Interviewer: The target is carbonic anhydrase from Candidatus Levybacteria, possibly just one domain of it: MSGKAKIGETFFTSVGCMDGRVQKAVGEYASLLFGAEYPDTITRAGLDGAFAKEDIDPEVYEAIKAMIFVSVDKHSSYGIIVHGHEECAGNPVAHDQHKKDIKKSVETIKKMVTGRNIEVRGVYVRLNPRIKIEVVI

The starting nanobody, numbered sequentially along its chain, is: EVQLQESGGGLVQAGGSLRLSCAASGRTSDIDIVGWFRQAPGKEREFVAEINWDSGSTYYADSVKGRFTISRDNAKNTVYLQMNSLKPEDTAVYYCAALRLNPGIKKYWGQGTQVTVSS

Here is the predicted structure of the unmutated complex.
Amino acid sequence: MSGKAKIGETFFTSVGCMDGRVQKAVGEYASLLFGAEYPDTITRAGLDGAFAKEDIDPEVYEAIKAMIFVSVDKHSSYGIIVHGHEECAGNPVAHDQHKKDIKKSVETIKKMVTGRNIEVRGVYVRLNPRIKIEVVI
Amino acid sequence: EVQLQESGGGLVQAGGSLRLSCAASGRTSDIDIVGWFRQAPGKEREFVAEINWDSGSTYYADSVKGRFTISRDNAKNTVYLQMNSLKPEDTAVYYCAALRLNPGIKKYWGQGTQVTVSS
């Protein structure tokens, strides 16, 4: 069975923390933003922090990269949304540091997809007092 | 529920300006993000600009940065798109959309307003 999208199916790429509380909000926001229906949802706990490091764990980097390229190349992704969130166990830092981590993660992913004509956007998800999306880049 | 009504579209010469309005009515206190999108004939709908309802933070597509400005008038529950230095490539139907994240996630669309930029 080919992994390619069927005619008329539209995809975007979501990259961020595995936390279940943020997936629907990020997905619907990015669906609106990119004009695509289906999120290829790529997660790892505290991903924004992991991808913000100067010396990213090569195993983490390559695993995430492989999934991003399935989304971009096999599903013809309309765009990549990178996200982090408030009260993240895998990256337990303040709001401002999360936003810096997200910016760095976006830079890393832009370098990763150099040569593809694909937009990469970053958002920070607040959980308190209720879910909100803050655009970082 | 929320209803969105665009206005302000029309025909304008290249280099000119237009201001679009998106009037929101109904239960507008739950809206988190309002955006402008556009669709030219034969093309897919594309993002133009967005504004966070509470904070007023804005974001723009690269193609319109420096030329378009999104803003909000809280008293009128209206979002504006000021379009300056218009180009023929800006010709499209412009749509206002709103995203509610709580309670429950919902997207709302206006009917669209035509903008035509002649050279």

Designer: All the structures and binding effects here come from computation rather than measurement.

Interviewer: What does Asn52→Lys do in the nanobody's CDR2?

Designer: It is predicted to be severely damaging. Asn52 only grazes the target's Ile133. Lysine hydrogen-bonds to that residue's backbone and touches Val135, but the binder's Ile33 and Tyr59 lose hydrophobic contacts. A positive charge near the target's Lys132 may also be unwelcome.

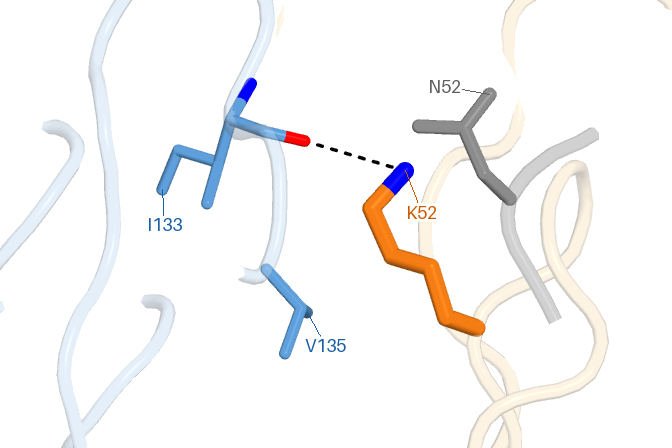
Asn52→Lys beside Ile133 and Val135, with the old side chain gray, the new one orange and target residues blue. The close-ups each come from a single predicted structure, whose polar contacts are dashed; a bond that most other predictions lack is treated as absent in the text.

Interviewer: And Asn52→Asp?

Designer: That comes out ahead in the prediction and becomes the reference. Aspartate has nearly the same shape as asparagine, but its negative charge gives a salt bridge with the target's Lys132. The binder's Asp54 gives up its own bridge to that lysine, and Ile33 leaves the target's Ile133, so position 52 is presumably the better place for the charge.

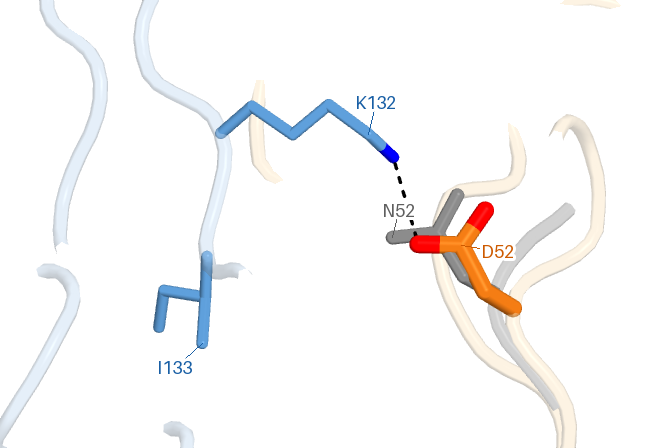
Asn52→Asp with the target's Lys132 and Ile133.

Interviewer: With Asp52 in place, how does Ile33→Gly in CDR1 fare?

Designer: It scores far below the reference. Ile33 rests against the target's Tyr29, and with glycine the complex cannot be placed reliably. Removing the side chain may leave a gap or loosen the loop.

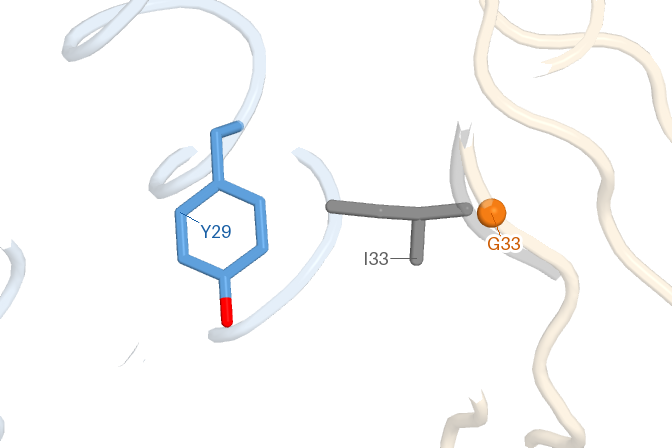
Ile33→Gly laid onto the earlier design's pose, beside the target's Tyr29.

Interviewer: What about Asp52→Ser?

Designer: The mutant falls behind in the prediction. The salt bridge to the target's Lys132 goes, and serine makes no lasting contact instead. Being small and polar is apparently insufficient here.

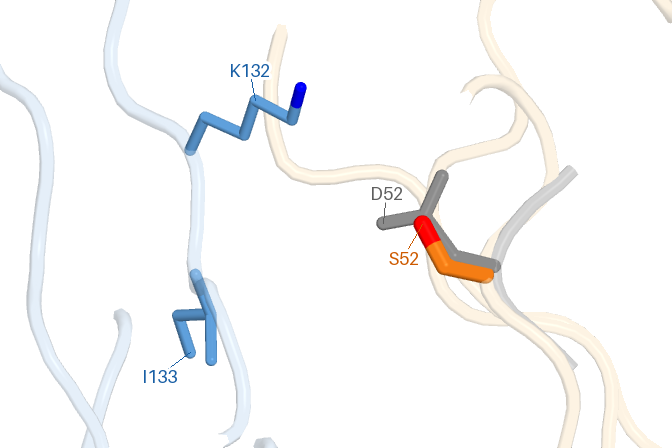
Asp52→Ser near the target's Lys132 and Ile133.

Interviewer: Suppose Asp32→Tyr, Asp54→Val and Leu99→Phe come together, one in each CDR.

Designer: The combination is predicted to be highly damaging. In the reference, the two aspartates brush the target's Arg130 and Lys132 respectively, while Leu99 lies against its Tyr29. The mutant has no trustworthy binding arrangement. Losing two acids beside a basic patch could matter, as could crowding by phenylalanine, but I cannot separate them.

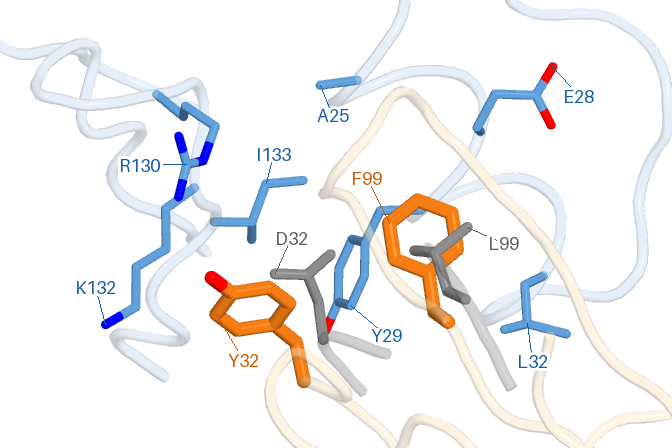
Leu99→Phe and Asp32→Tyr among target residues including Tyr29, Arg130 and Lys132.

Interviewer: How does Asp52→Leu compare?

Designer: It scores below the reference. Leucine trades the bridge to the target's Lys132 for a hydrophobic contact with Val135. The binder's Asp54 resumes bridging and Leu99 reaches the target's Glu28, without making up the difference. Together with lysine and serine, this suggests that position 52 favors negative charge.

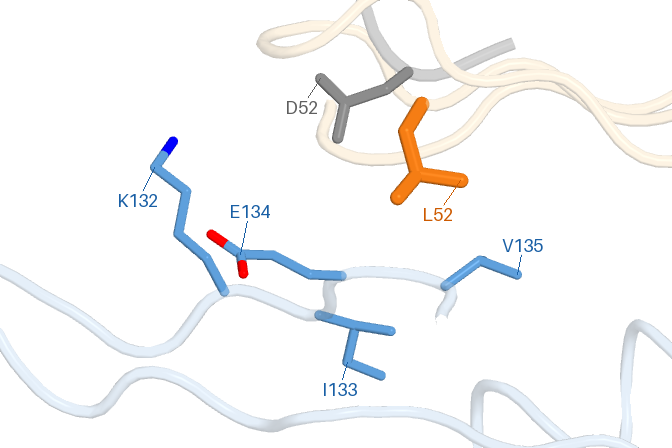
Asp52→Leu beside the target's Lys132, Ile133, Glu134 and Val135.

Interviewer: What happens with Leu101→Ala in CDR3?

Designer: The prediction has it as damaging. Leu101 nestles between the target's helical Ala25 and its strand residues Lys132 and Ile133, whereas alanine just skims Ile131. The binder's CDR1 gains contacts, but its Tyr59 and Asn102 lose their hold on the target's Arg121 and packing against Arg130, respectively. Leucine's bulk probably helps seat the loop.

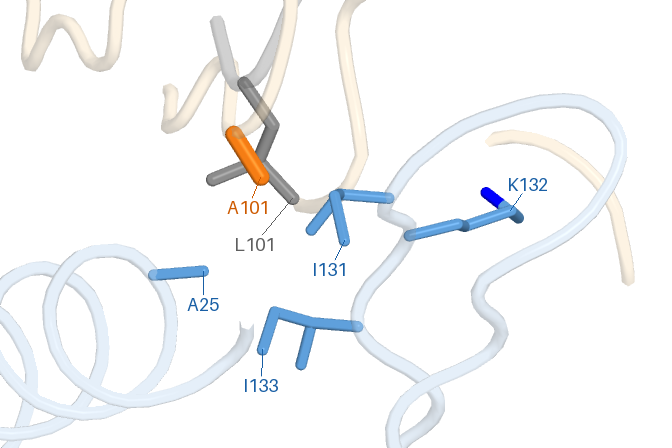
Leu101→Ala with the target's Ala25, Ile131, Lys132 and Ile133.

Interviewer: And Asp54→Gln in CDR2?

Designer: It is predicted to be tolerated, scoring about level, so the reference keeps Asp54. Both side chains make only glancing contact with the target's Lys132. With the binder's Asp52 supplying the bridge, this second charge seems dispensable.

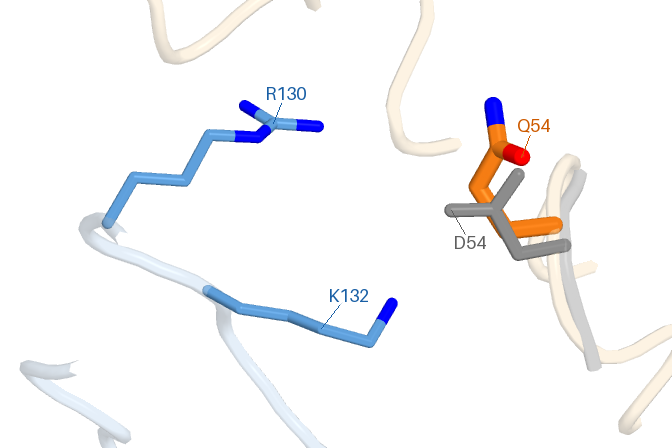
Asp54→Gln near the target's Arg130 and Lys132.

Interviewer: What does Ile105→Leu do in CDR3?

Designer: It comes out behind in the prediction. Both isomers lie against Lys24, Ala25 and Glu28 on the target's helix, and the binder's Asp54 even regains its salt bridge. The contacts don't explain the loss.

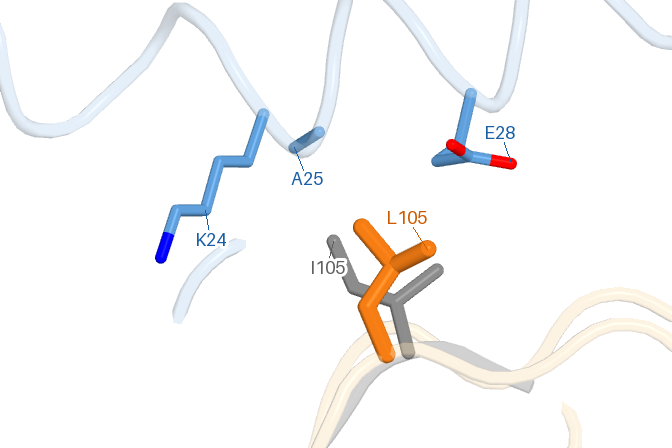
Ile105→Leu against the target's Lys24, Ala25 and Glu28.

Interviewer: Take Tyr59→Ile in CDR2, along with Leu101→Asp and Ile105→Asn.

Designer: That mutant scores far below the reference. Tyr59 normally hydrogen-bonds to the target's Arg121 and covers Val135 and Ile137, while the two CDR3 residues supply hydrophobic packing. Afterward, the prediction settles on no dependable complex. Making both CDR3 positions polar is a plausible cause, though no single mutation can be blamed.

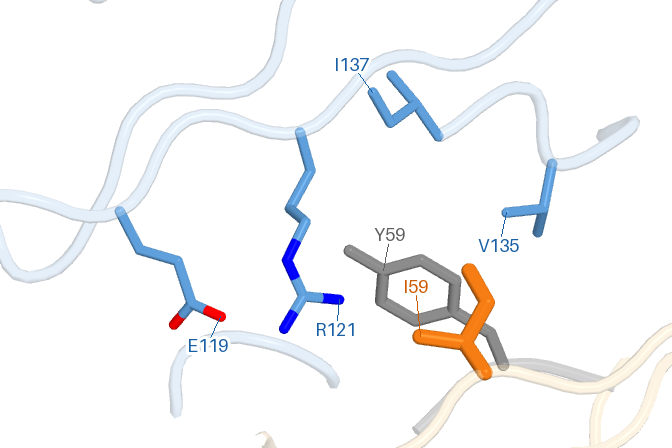
Tyr59→Ile near the target's Glu119, Arg121, Val135 and Ile137.

Interviewer: What about Ile105→Tyr alone?

Designer: It is predicted to be damaging. Tyrosine touches the same target residues, Lys24, Ala25 and Glu28, and the binder's Asp54 and Leu99 gain contacts, so again the contacts offer no explanation. Leucine and tyrosine both lack isoleucine's branch next to the backbone, which might matter for the loop's shape.

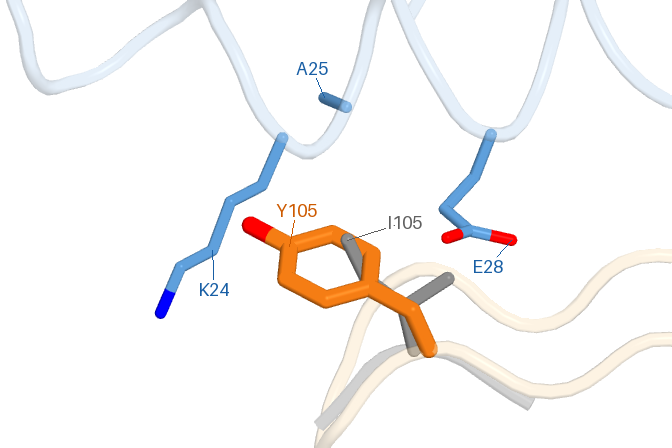
Ile105→Tyr against the target's Lys24, Ala25 and Glu28.

Interviewer: How does Lys107→Tyr fare, further along CDR3?

Designer: It scores below the reference. Lysine forms a salt bridge with the target's Glu28 and leans on Leu32. Tyrosine keeps the Leu32 contact and hydrogen-bonds to Glu28's side chain and backbone, but those neutral bonds seem a poor substitute for paired charges. The binder's Tyr59 also switches its hydrogen bond from the target's Arg121 to the Val135 backbone.

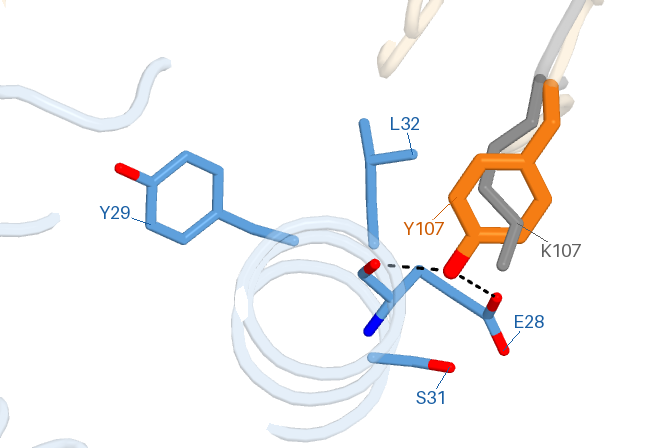
Lys107→Tyr with the target's Glu28, Tyr29, Ser31 and Leu32.

Interviewer: And Leu101→Glu?

Designer: The prediction puts it behind. Glutamate leaves leucine's seat among the target's Ala25, Lys132 and Ile133 and lies against Arg130 and Ile131, without forming a salt bridge. As with alanine, the binder's CDR1 gains contacts while Tyr59 and Asn102 lose some. Both results suggest that this spot needs a sizeable hydrophobic side chain.

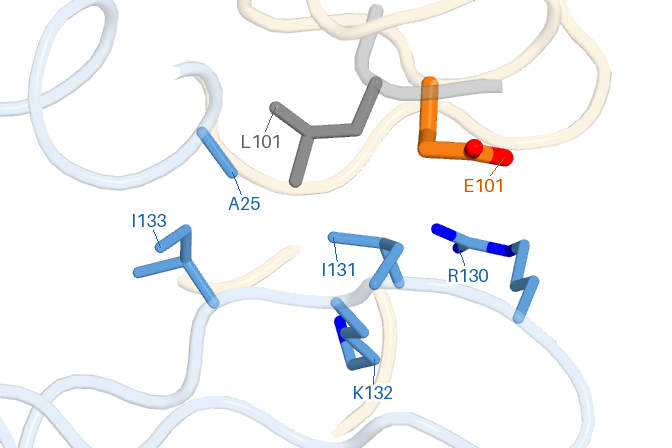
Leu101→Glu among the target's Ala25, Arg130, Ile131, Lys132 and Ile133.

Interviewer: What comes of combining Ile33→His, Ile105→Val and Lys107→Arg?

Designer: The set is predicted to be advantageous, and all three enter the reference. His33 contacts the target's Ile133 instead of Tyr29. Val105 stays branched and still touches Lys24 and Glu28, though not Ala25. Arg107 preserves the Glu28 bridge and Leu32 contact and adds a hydrogen bond to Ser31. Elsewhere, the binder's Asp32 engages the target's Lys132 through a salt bridge and a backbone hydrogen bond, while Tyr59 releases Arg121. The credit belongs to the group.

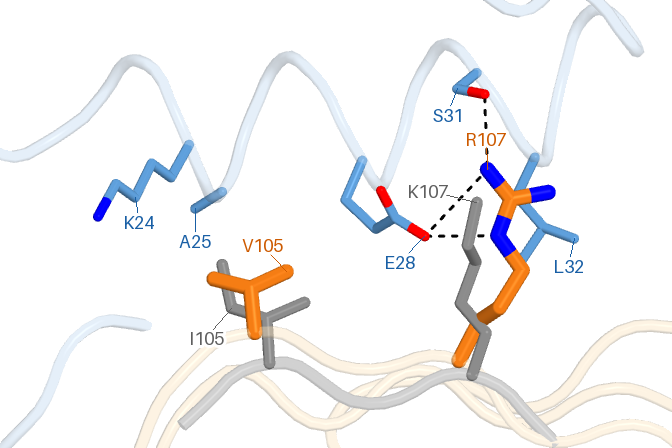
Lys107→Arg and Ile105→Val along the target's Lys24, Ala25, Glu28, Ser31 and Leu32.

Interviewer: On that background, what does Tyr59→Ser do?

Designer: It scores above the reference and is carried forward. Tyr59 by now touches the target's Val135 and hydrogen-bonds to its backbone. Serine gives that up and restores a hydrogen bond to Arg121, while the binder's Asp54 settles against the target's Lys132. A shorter hydroxyl side chain may suit this arrangement better.

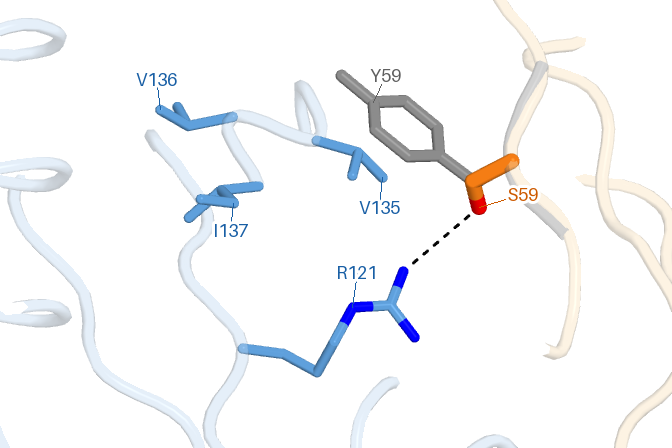
Tyr59→Ser near the target's Arg121, Val135, Val136 and Ile137.

Interviewer: And Asp32→Ser in CDR1?

Designer: That is predicted to be damaging. Asp32's salt bridge, backbone hydrogen bond and packing with the target's Lys132 all vanish, and serine finds no stable partner. The binder's Ser29 and Asp54 lose contacts too, although His33 gains a hydrogen bond to the target's Ile133 backbone. The acid seems to anchor this loop.

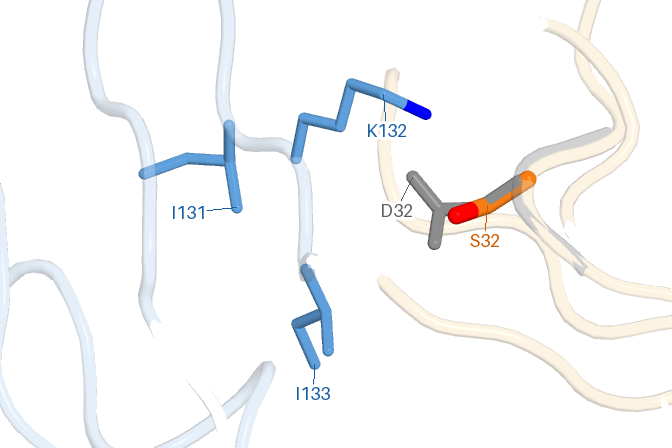
Asp32→Ser beside the target's Ile131, Lys132 and Ile133.

Interviewer: How about Trp53→Leu in CDR2, with Asn102→Ser and Arg107→Lys in CDR3?

Designer: Together they come out far behind in the prediction. Trp53's faint contact with the target's Lys132 disappears. Ser102 stays by Arg130 and bonds to it through its own backbone, but loses asparagine's hydrogen bond to the Ile131 backbone. Lys107 keeps the Glu28 bridge and drops the bond to Ser31. The binder's Ser29 and Asp32 also lose backbone hydrogen bonds, while His33 and Val105 gain contacts. Which mutation costs most is unresolved.

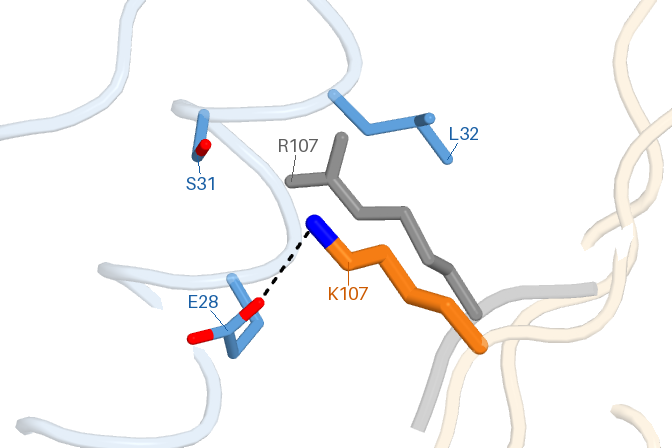
Arg107→Lys with the target's Glu28, Ser31 and Leu32.

Interviewer: Which design is best overall?

Designer: The one carrying Ile33→His, Asn52→Asp, Tyr59→Ser, Ile105→Val and Lys107→Arg. It scores far above the start, with a confidently predicted interface: EVQLQESGGGLVQAGGSLRLSCAASGRTSDIDHVGWFRQAPGKEREFVAEIDWDSGSTSYADSVKGRFTISRDNAKNTVYLQMNSLKPEDTAVYYCAALRLNPGVKRYWGQGTQVTVSS

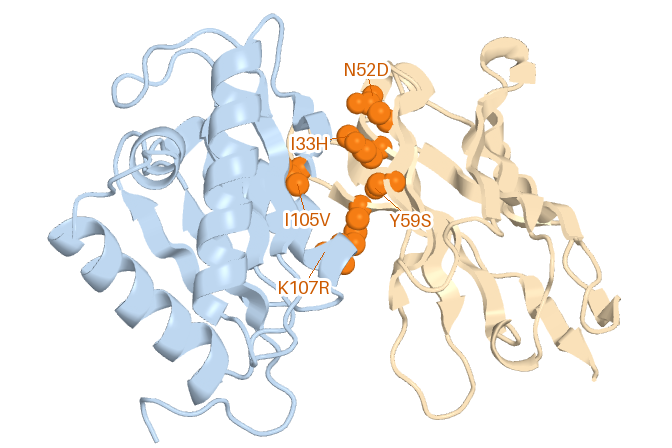
The whole final complex, with the target pale blue, the binder pale orange and side chains that differ from the start as orange spheres.

Interviewer: So what does this target want from a binder?

Designer: The predictions favor matched charges around a hydrophobic center. Acids at binder positions 32 and 52 meet the target's Lys132, and a base at 107 meets its Glu28. Leu101 fills the space between the target's helix and strand, and a compact, branched isoleucine or valine suits binder position 105. Serine at 59 is favored for reaching the target's Arg121.

The modelled interface also rests on binder residues never varied: Phe37, Phe47 and Trp109 cover the target's Leu32 and Leu33, Glu44 bonds to its Tyr78, and Glu50 engages its Tyr29 and Arg121.

The predictions disfavor lysine or neutral residues at binder position 52, serine at 32, glycine at 33, a small or acidic residue at 101, leucine or tyrosine at 105, and tyrosine at 107. Extra contacts do not reliably make up for a lost charge pair or a poorer fit.